# Nanobody variants against a Prochlorococcus Trp-rich protein

The target is the TIGR02450 family Trp-rich protein from Prochlorococcus.

Target sequence: MKWPPTLCWTAPKTINGNRHFQVKAYGGKNEDRWVDIFPTKNKKDIKRISWAKLKSEWTTGWLRLPKDKV

Starting nanobody, numbered sequentially along the chain: QVQLQESGGGLVQAGGSLRLSCAASGRTGSLQLSGWYRQAPGKEREFVATISRGGSTDYADSVKGRFTISRDNAKNTVYLQMNSLKPEDTAVYYCAADTFDVTPTADVWIIWDYWGQGTQVTVSS

In silico complex, binder last:
């Protein structure tokens, strides 16, 4: 997985009702690289995650989830 | 939605001054952050300055002391006062705005929701 991050992510498990997230900002250098993400349902709920954790534990893109089908 | 329109660009001699304006229209009440970026031919777009709704500012090192970002809340307009202009300031200048409520620094890349179309600034010797 290359820096800078792609824009869309799926969490490994549900976080406060959300699986699909977007990138809002990113920065830092080397091991201190970070990414600010927010759930697609609430763009004001921005949380910071390390790049290492995002790239190793999360999936790029918005995966189709069976129970979230409209 | 929000629309941004830059103005005030043009040709100026080195050592001169220009003031750029970025007028916002539409649903502007939710905007929290505004900024200026610039792009010279063949180069990537680079950060110039930001201002938060609360008035906090930050600048790229290359423009500190020469450029001042400010805002006029009554006009929904953000300004960039550019003094002591140098040929290396020649670029297309873009304004940006966002509902994102954080104070960026020069080392932070933001995915801005709204951009203007750009205004050309050319500094001749």

All structures and outcomes here are computed predictions, not measurements, and real binding may differ.

## 1. W109L

Introducing W109L gives a predicted decline in binding. W109, in the binder's CDR3 loop, lies against target Y26, pairs with its backbone and forms a further hydrogen bond to it. Leucine keeps the backbone pairing and some packing but loses that extra bond. An aliphatic side chain may be a poorer partner for Y26 than an aromatic one. The starting design remains the parent sequence.

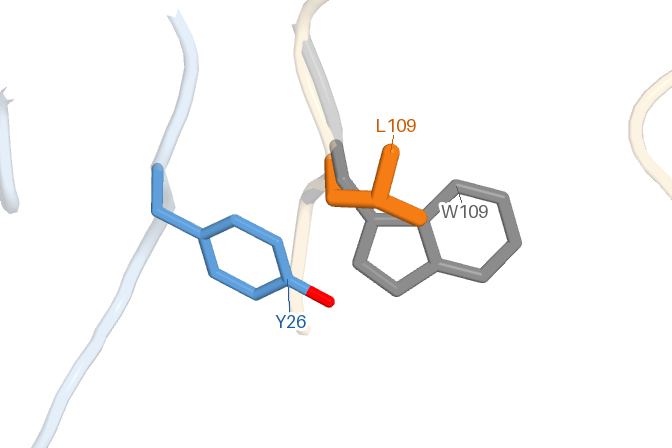
W109L beside target Y26, with the old side chain in gray, the new one in orange and target residues in blue. Throughout, dashed lines are the polar contacts of just the one model drawn; the discussion ignores those that don't recur across predictions.

## 2. V108W+D113Q

According to the model, V108W+D113Q likely diminishes binding. Both positions lie in CDR3. Tryptophan rests on target W34 as valine does, and binder I110 gains contact with target K24. Neutral glutamine, however, only grazes target K24 and K43, with which D113 forms salt bridges. Either mutation could be responsible, and neither is kept.

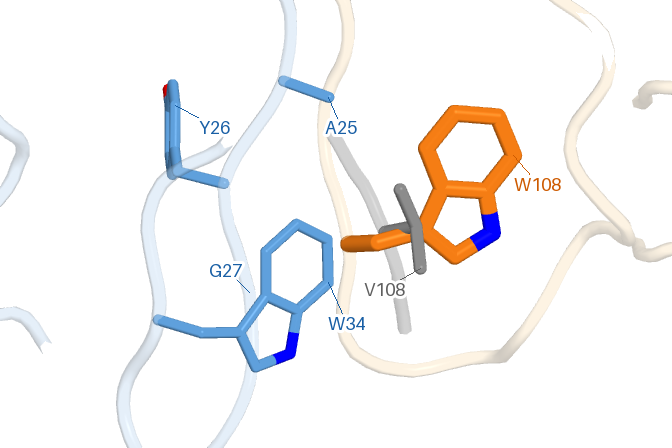
V108W with target A25, Y26, G27 and W34.

## 3. V108Y

The prediction for V108Y is that binding is down. Tyrosine and valine both sit against target W34, so the contacts do not explain the decline. The site may suit a compact side chain better than a large ring, and V108 stays.

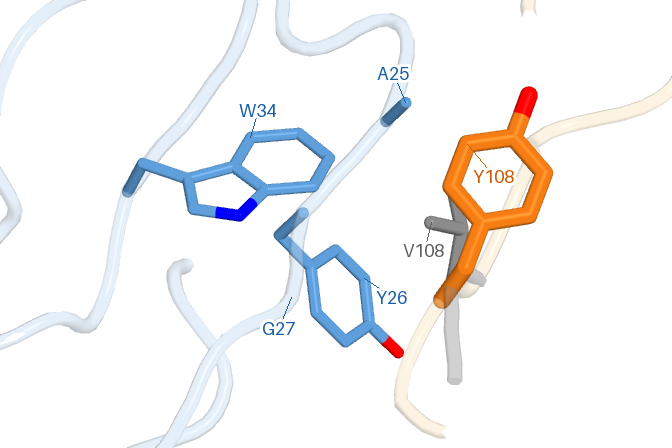
V108Y with target A25, Y26, G27 and W34.

## 4. T99L+D113L

In predicted binding, T99L+D113L makes the binder far inferior to the parent sequence. The variant cannot be placed reliably on the target, so its contacts are unknown. In the parent sequence, CDR3 residue T99 has no stable contact, while D113 pairs with target K24 and K43. Losing that charge is a plausible cause, though T99L may contribute. Both mutations are dropped.

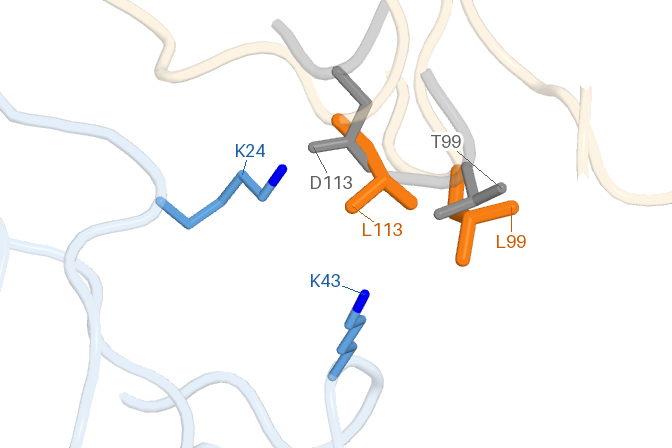
T99L+D113L with target K24 and K43.

## 5. D113E

D113E in the binder is expected to leave binding about as it is. The longer glutamate keeps the salt bridge to target K43 but gives up the one to K24. A negative charge near these lysines may therefore matter more than its exact placement. The parent sequence retains D113.

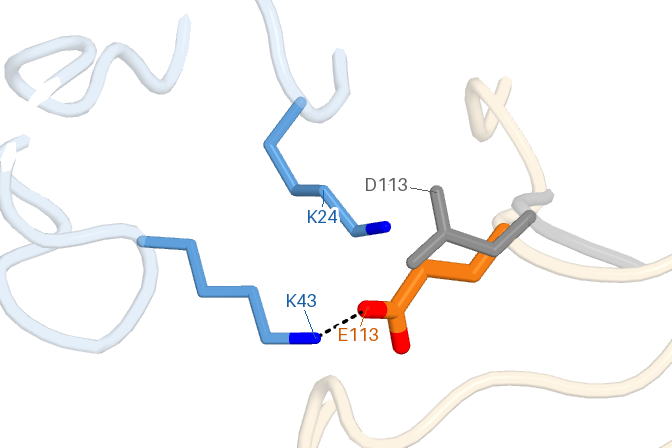
D113E with target K24 and K43.

## 6. W109F

For binding to the target, W109F is predicted to be beneficial. Phenylalanine preserves the backbone pairing and packing with target Y26 without tryptophan's extra hydrogen bond, so that bond appears dispensable. Leucine makes the same kinds of contact in step 1 yet fares worse, which suggests that a flat aromatic face suits Y26. W109F enters the parent sequence.

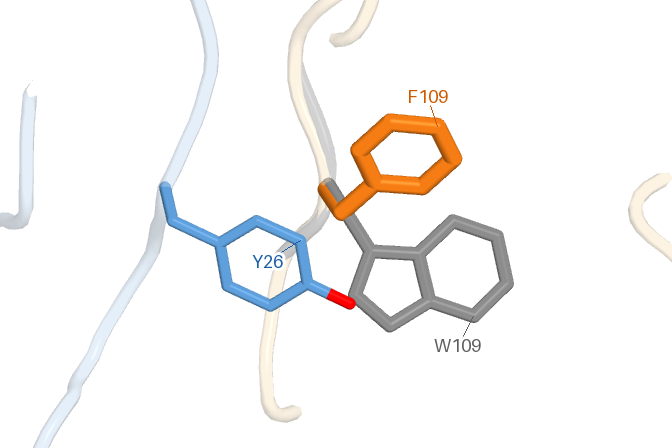
W109F with target Y26.

## 7. F100E

Introducing F100E brings a decline in modelled binding. In CDR3, F100 covers target strand residues K24, A25 and I46. Glutamate still touches K24 and I46 and gains a salt bridge to target K44, but it loses A25. The new charge pair apparently fails to replace the ring's packing, and nearby target D36 may disfavor an acid. The mutation is set aside.

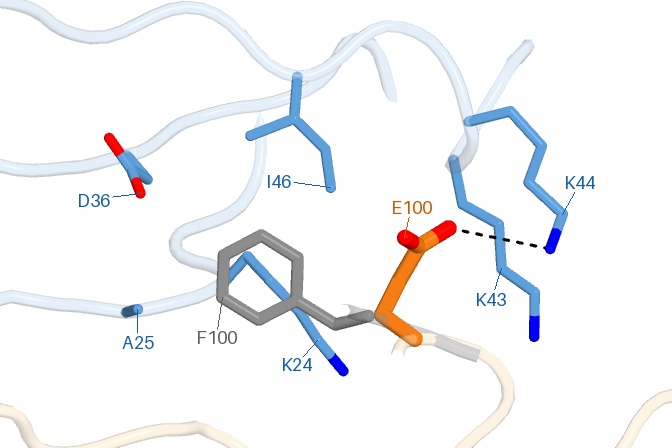
F100E with target K24, A25, D36, K43, K44 and I46.

## 8. F100Y+D107E

The model indicates that F100Y+D107E likely enhances binding by a large margin. Tyrosine keeps the ring against target K24, A25 and I46 and adds packing and a hydrogen bond with D36, whose carboxylate is a natural acceptor for a hydroxyl. At CDR3 position 107, a salt bridge to target K29 gives way to faint contact with Y26 and G27. The tyrosine is the likelier source of the gain, but this step does not separate the mutations. Both are carried forward.

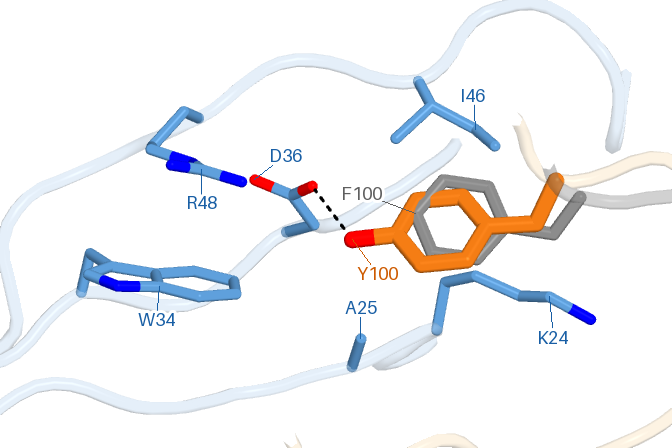
F100Y with target K24, A25, W34, D36, I46 and R48.

## 9. Y100F+E107V

For Y100F+E107V, the computed call is that binding is sharply down. Phenylalanine preserves the packing at position 100 but cannot hydrogen bond to target D36. The loop also rearranges: binder V107 takes over target W34 from V108, binder A106 and V108 pair with the backbone of target G28 and Y26 respectively, and binder I111 loses its packing against target K24. Either the missing hydroxyl or the shift could be costly, and the parent sequence is unchanged.

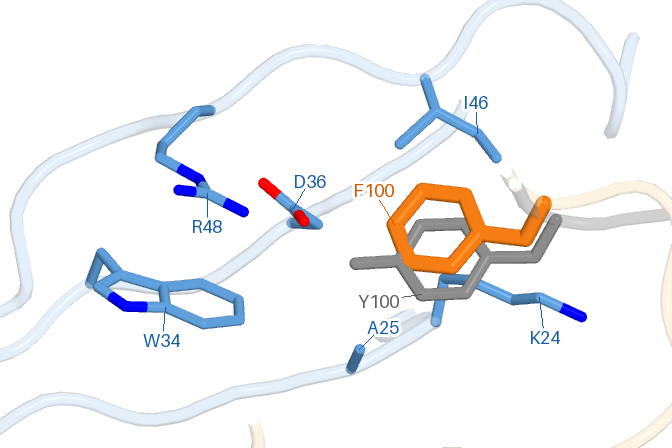
Y100F with target K24, A25, W34, D36, I46 and R48.

## 10. T103P+T105S

In terms of modelled binding, T103P+T105S presumably makes the binder superior to the parent sequence. Neither CDR3 position touches the target consistently, before or after, so contacts offer no explanation. Proline restricts the backbone and might help the loop hold its bound shape, but its effect is not separated from that of the serine. Both mutations join the parent sequence.

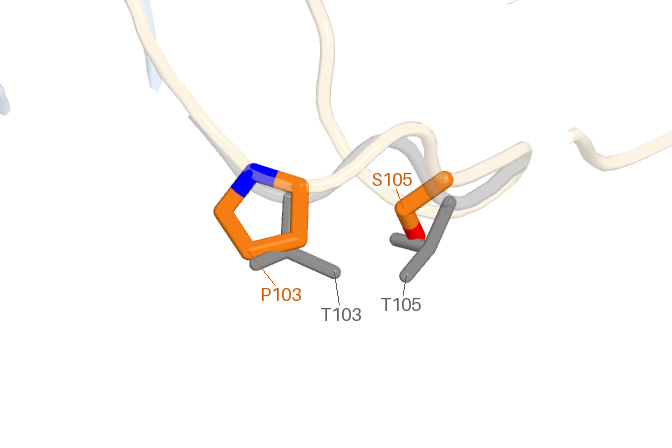
T103P+T105S, with no target residue close enough to be drawn.

## 11. Y100F+D113Y

Y100F+D113Y in the binder is predicted to weaken binding greatly. F100 occupies the same patch as Y100 but lacks the hydrogen bond to target D36. Y113 offers a hydrogen bond to target K43 in place of salt bridges to K24 and K43. Each mutation removes an interaction with a charged target residue, so both may contribute. Neither is retained.

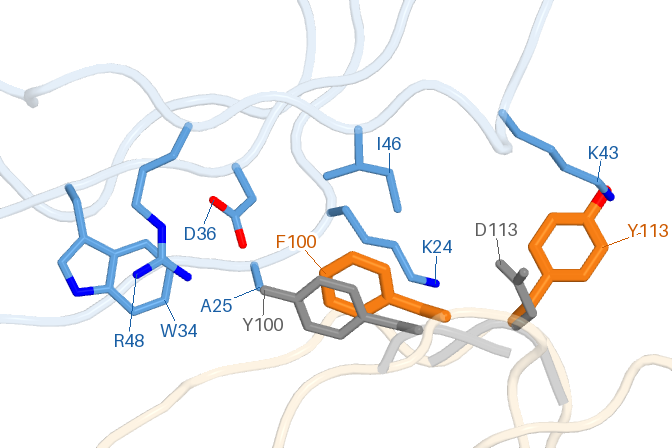
Y100F+D113Y with target K24, A25, W34, D36, K43, I46 and R48.

## 12. F109W

For predicted binding, F109W is roughly neutral. Tryptophan makes the same backbone pairing and packing with target Y26 as phenylalanine. The advantage of phenylalanine in step 6 is not evident in this background, and the contacts do not show why. Either ring seems acceptable here, and F109 stays.

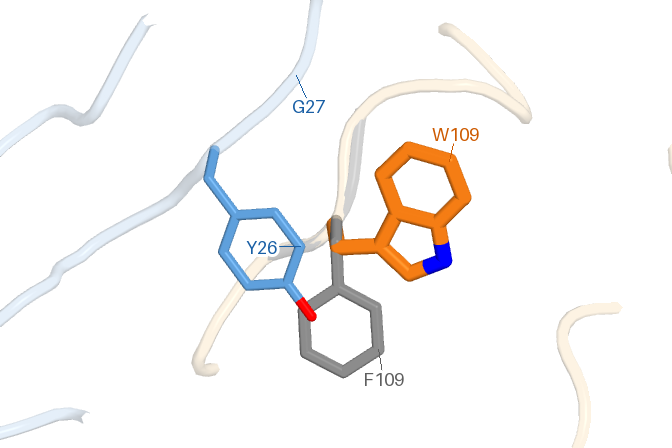
F109W with target Y26 and G27.

## 13. T99E

Introducing T99E yields no clear shift in computed binding. Threonine has no lasting contact with the target, and glutamate only brushes target K44. The charges are complementary, but they form no salt bridge, which may be why the acid adds little. The parent sequence keeps T99.

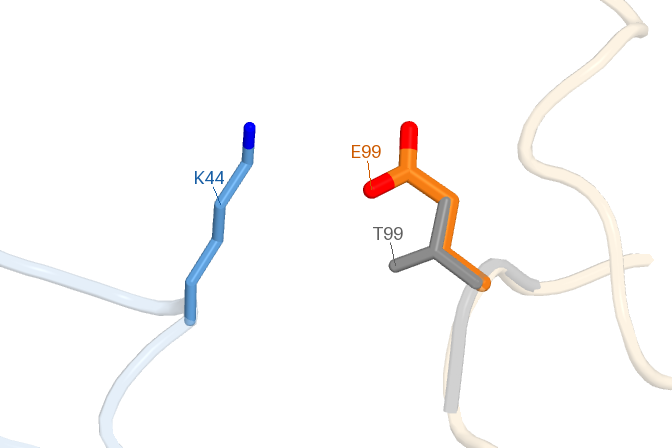
T99E with target K44.

## 14. I111P

By the model's account, I111P likely diminishes binding severely. In CDR3, I111 nestles against target L7 and K24 and hydrogen bonds to K24 through its backbone. The proline variant has no dependable binding arrangement. Proline lacks an amide hydrogen and fits poorly in a paired strand, so it probably disrupts the backbone pairing as well as the packing. The mutation is not kept.

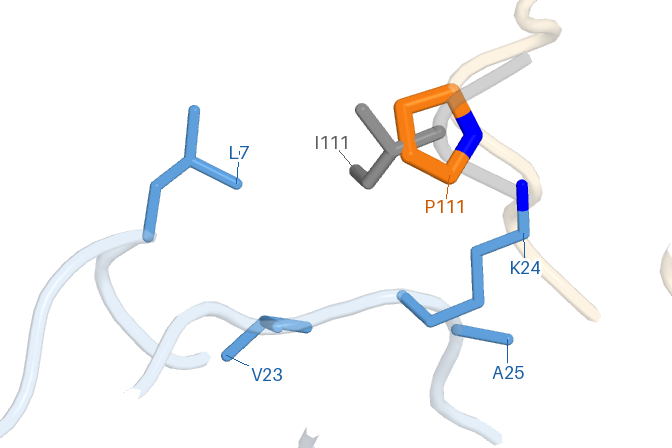
I111P with target L7, V23, K24 and A25.

## 15. E107D

The prediction for E107D is that binding is essentially flat. Glutamate skims target Y26 and G27, and aspartate makes similarly light contact with these and G28. Because reversing D107E makes little difference, the large gain in step 8 probably comes from F100Y. E107 remains in the parent sequence.

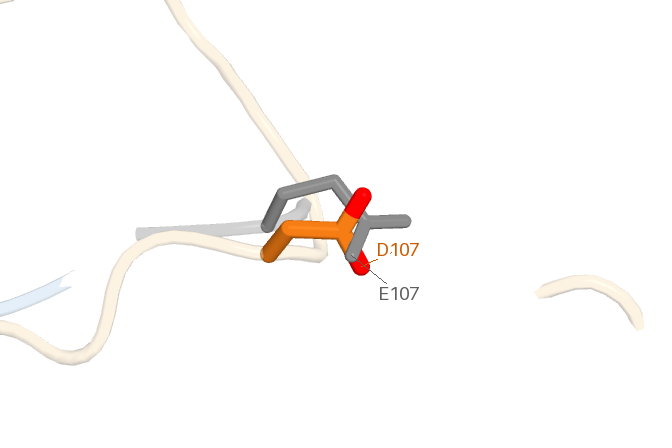
E107D, with no target residue near enough to be drawn.

## 16. Y100D+D113Y

In expected binding, Y100D+D113Y leaves the binder far inferior to the parent sequence. No reliable complex emerges, so any explanation rests on the old contacts. Y100D removes the ring from target K24, A25 and I46 and would put an acid near target D36, while D113Y removes the charge that pairs with target K24 and K43. Both changes plausibly hurt, and both are dropped.

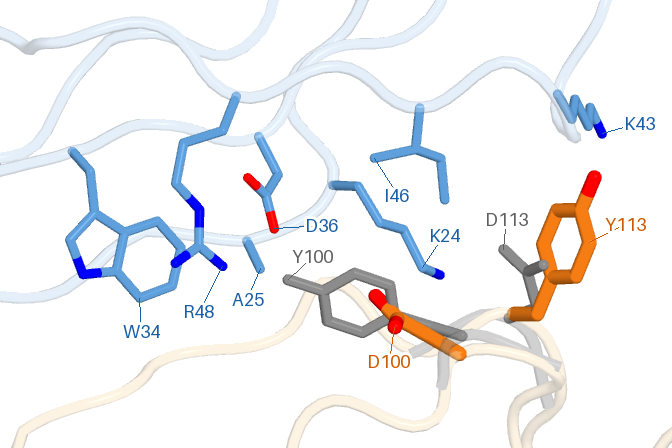
Y100D+D113Y with target K24, A25, W34, D36, K43, I46 and R48.

## 17. E107V

E107V in the binder weakens predicted binding. Valine only lightly touches target A25, Y26 and W34, but its neighbors move. Binder V108 leaves target W34 for Y26 and G27, pairing with the Y26 backbone, and binder I111 no longer lies against target K24. A similar shift occurs in step 9, suggesting that valine here draws the loop out of register. The larger loss in that step is consistent with an added cost from Y100F. E107 is retained.

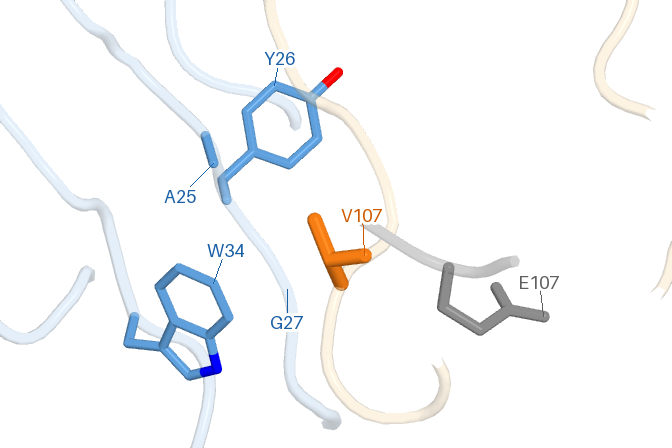
E107V, with the old binder laid onto the new pose, beside target A25, Y26, G27 and W34.

## 18. D58N+I111P

For binding to the target, D58N+I111P is computed to be highly detrimental. D58, in CDR2, has no regular target contact, whereas I111 engages target L7 and K24. The variant's position on the target is uncertain. I111P alone has a comparable effect in step 14 and is probably sufficient here, leaving the effect of D58N unknown. Neither mutation is carried forward.

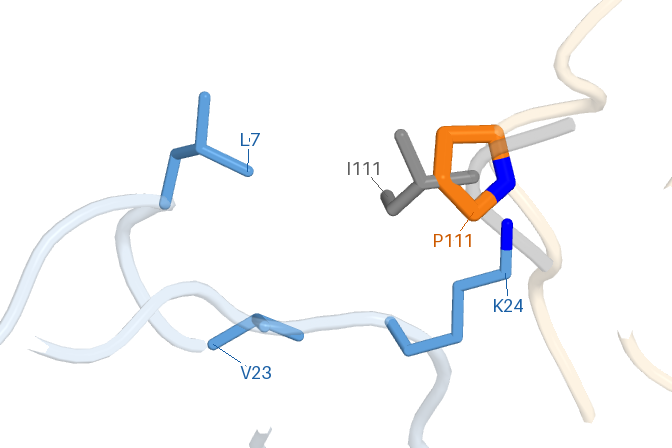
I111P with target L7, V23 and K24.

## 19. Y100R

Introducing Y100R produces little or no shift in predicted binding. Arginine gives up target A25, D36 and I46, lies along K24, F38 and K43, and hydrogen bonds to the K43 backbone, although this puts its positive charge near both lysines.

Elsewhere, binder T99 gains a hydrogen bond to target K43, binder V102 meets target K24, binder I111 moves its packing from target K24 to Y26, and binder D113 loses its salt bridge to K24. The gains and losses appear to offset one another, and Y100 stays.

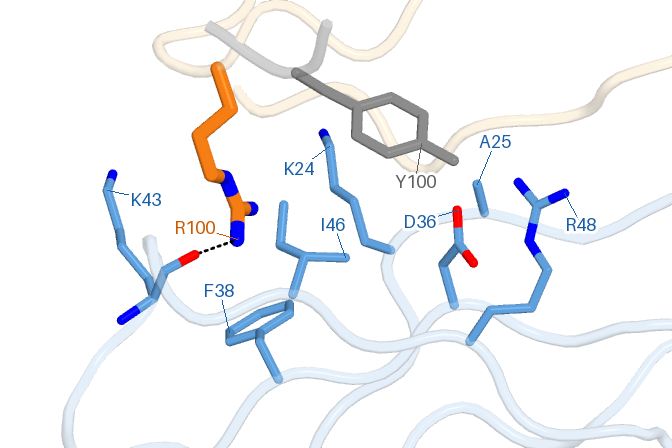
Y100R with target K24, A25, D36, F38, K43, I46 and R48.

## Best design and the target's preferences

The best design is the parent sequence from step 10, which carries F100Y+T103P+T105S+D107E+W109F. It is predicted to bind far better than the starting design, and its interface is modelled with confidence.

Final sequence: QVQLQESGGGLVQAGGSLRLSCAASGRTGSLQLSGWYRQAPGKEREFVATISRGGSTDYADSVKGRFTISRDNAKNTVYLQMNSLKPEDTAVYYCAADTYDVPPSAEVFIIWDYWGQGTQVTVSS

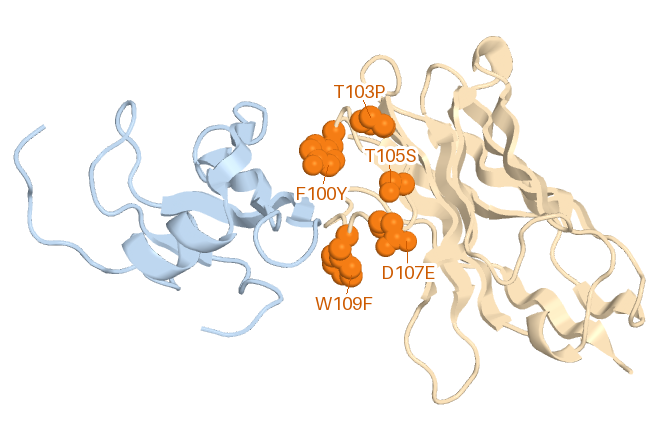
The whole final complex, with the target in pale blue, the binder in pale orange and the side chains that differ from the start as orange spheres.

The predictions favor a CDR3 that pairs with the target strand at K24 and Y26 through the backbones of binder positions 111 and 109. Isoleucine at 111 adds packing against target L7 and K24, position 109 does best with an aromatic ring against target Y26, and a compact valine at 108 suits target W34. At position 100, tyrosine covers target K24, A25 and I46 while hydrogen bonding to D36, and arginine fares about as well through different contacts.

Acidic side chains complement the target's lysines. Binder D98, never varied here, pairs with K24, and D113 pairs with K24 and K43, with glutamate a comparable option at 113. Either acid serves at binder position 107, and P103 and S105 are favored as a pair despite making no stable contact.

The predictions argue against proline at 111, an acid at 100, leucine at 109, a bulky ring at 108 and valine at 107. They also favor keeping the charge at 113, since every variant without it fares worse, although each of those carries a second mutation.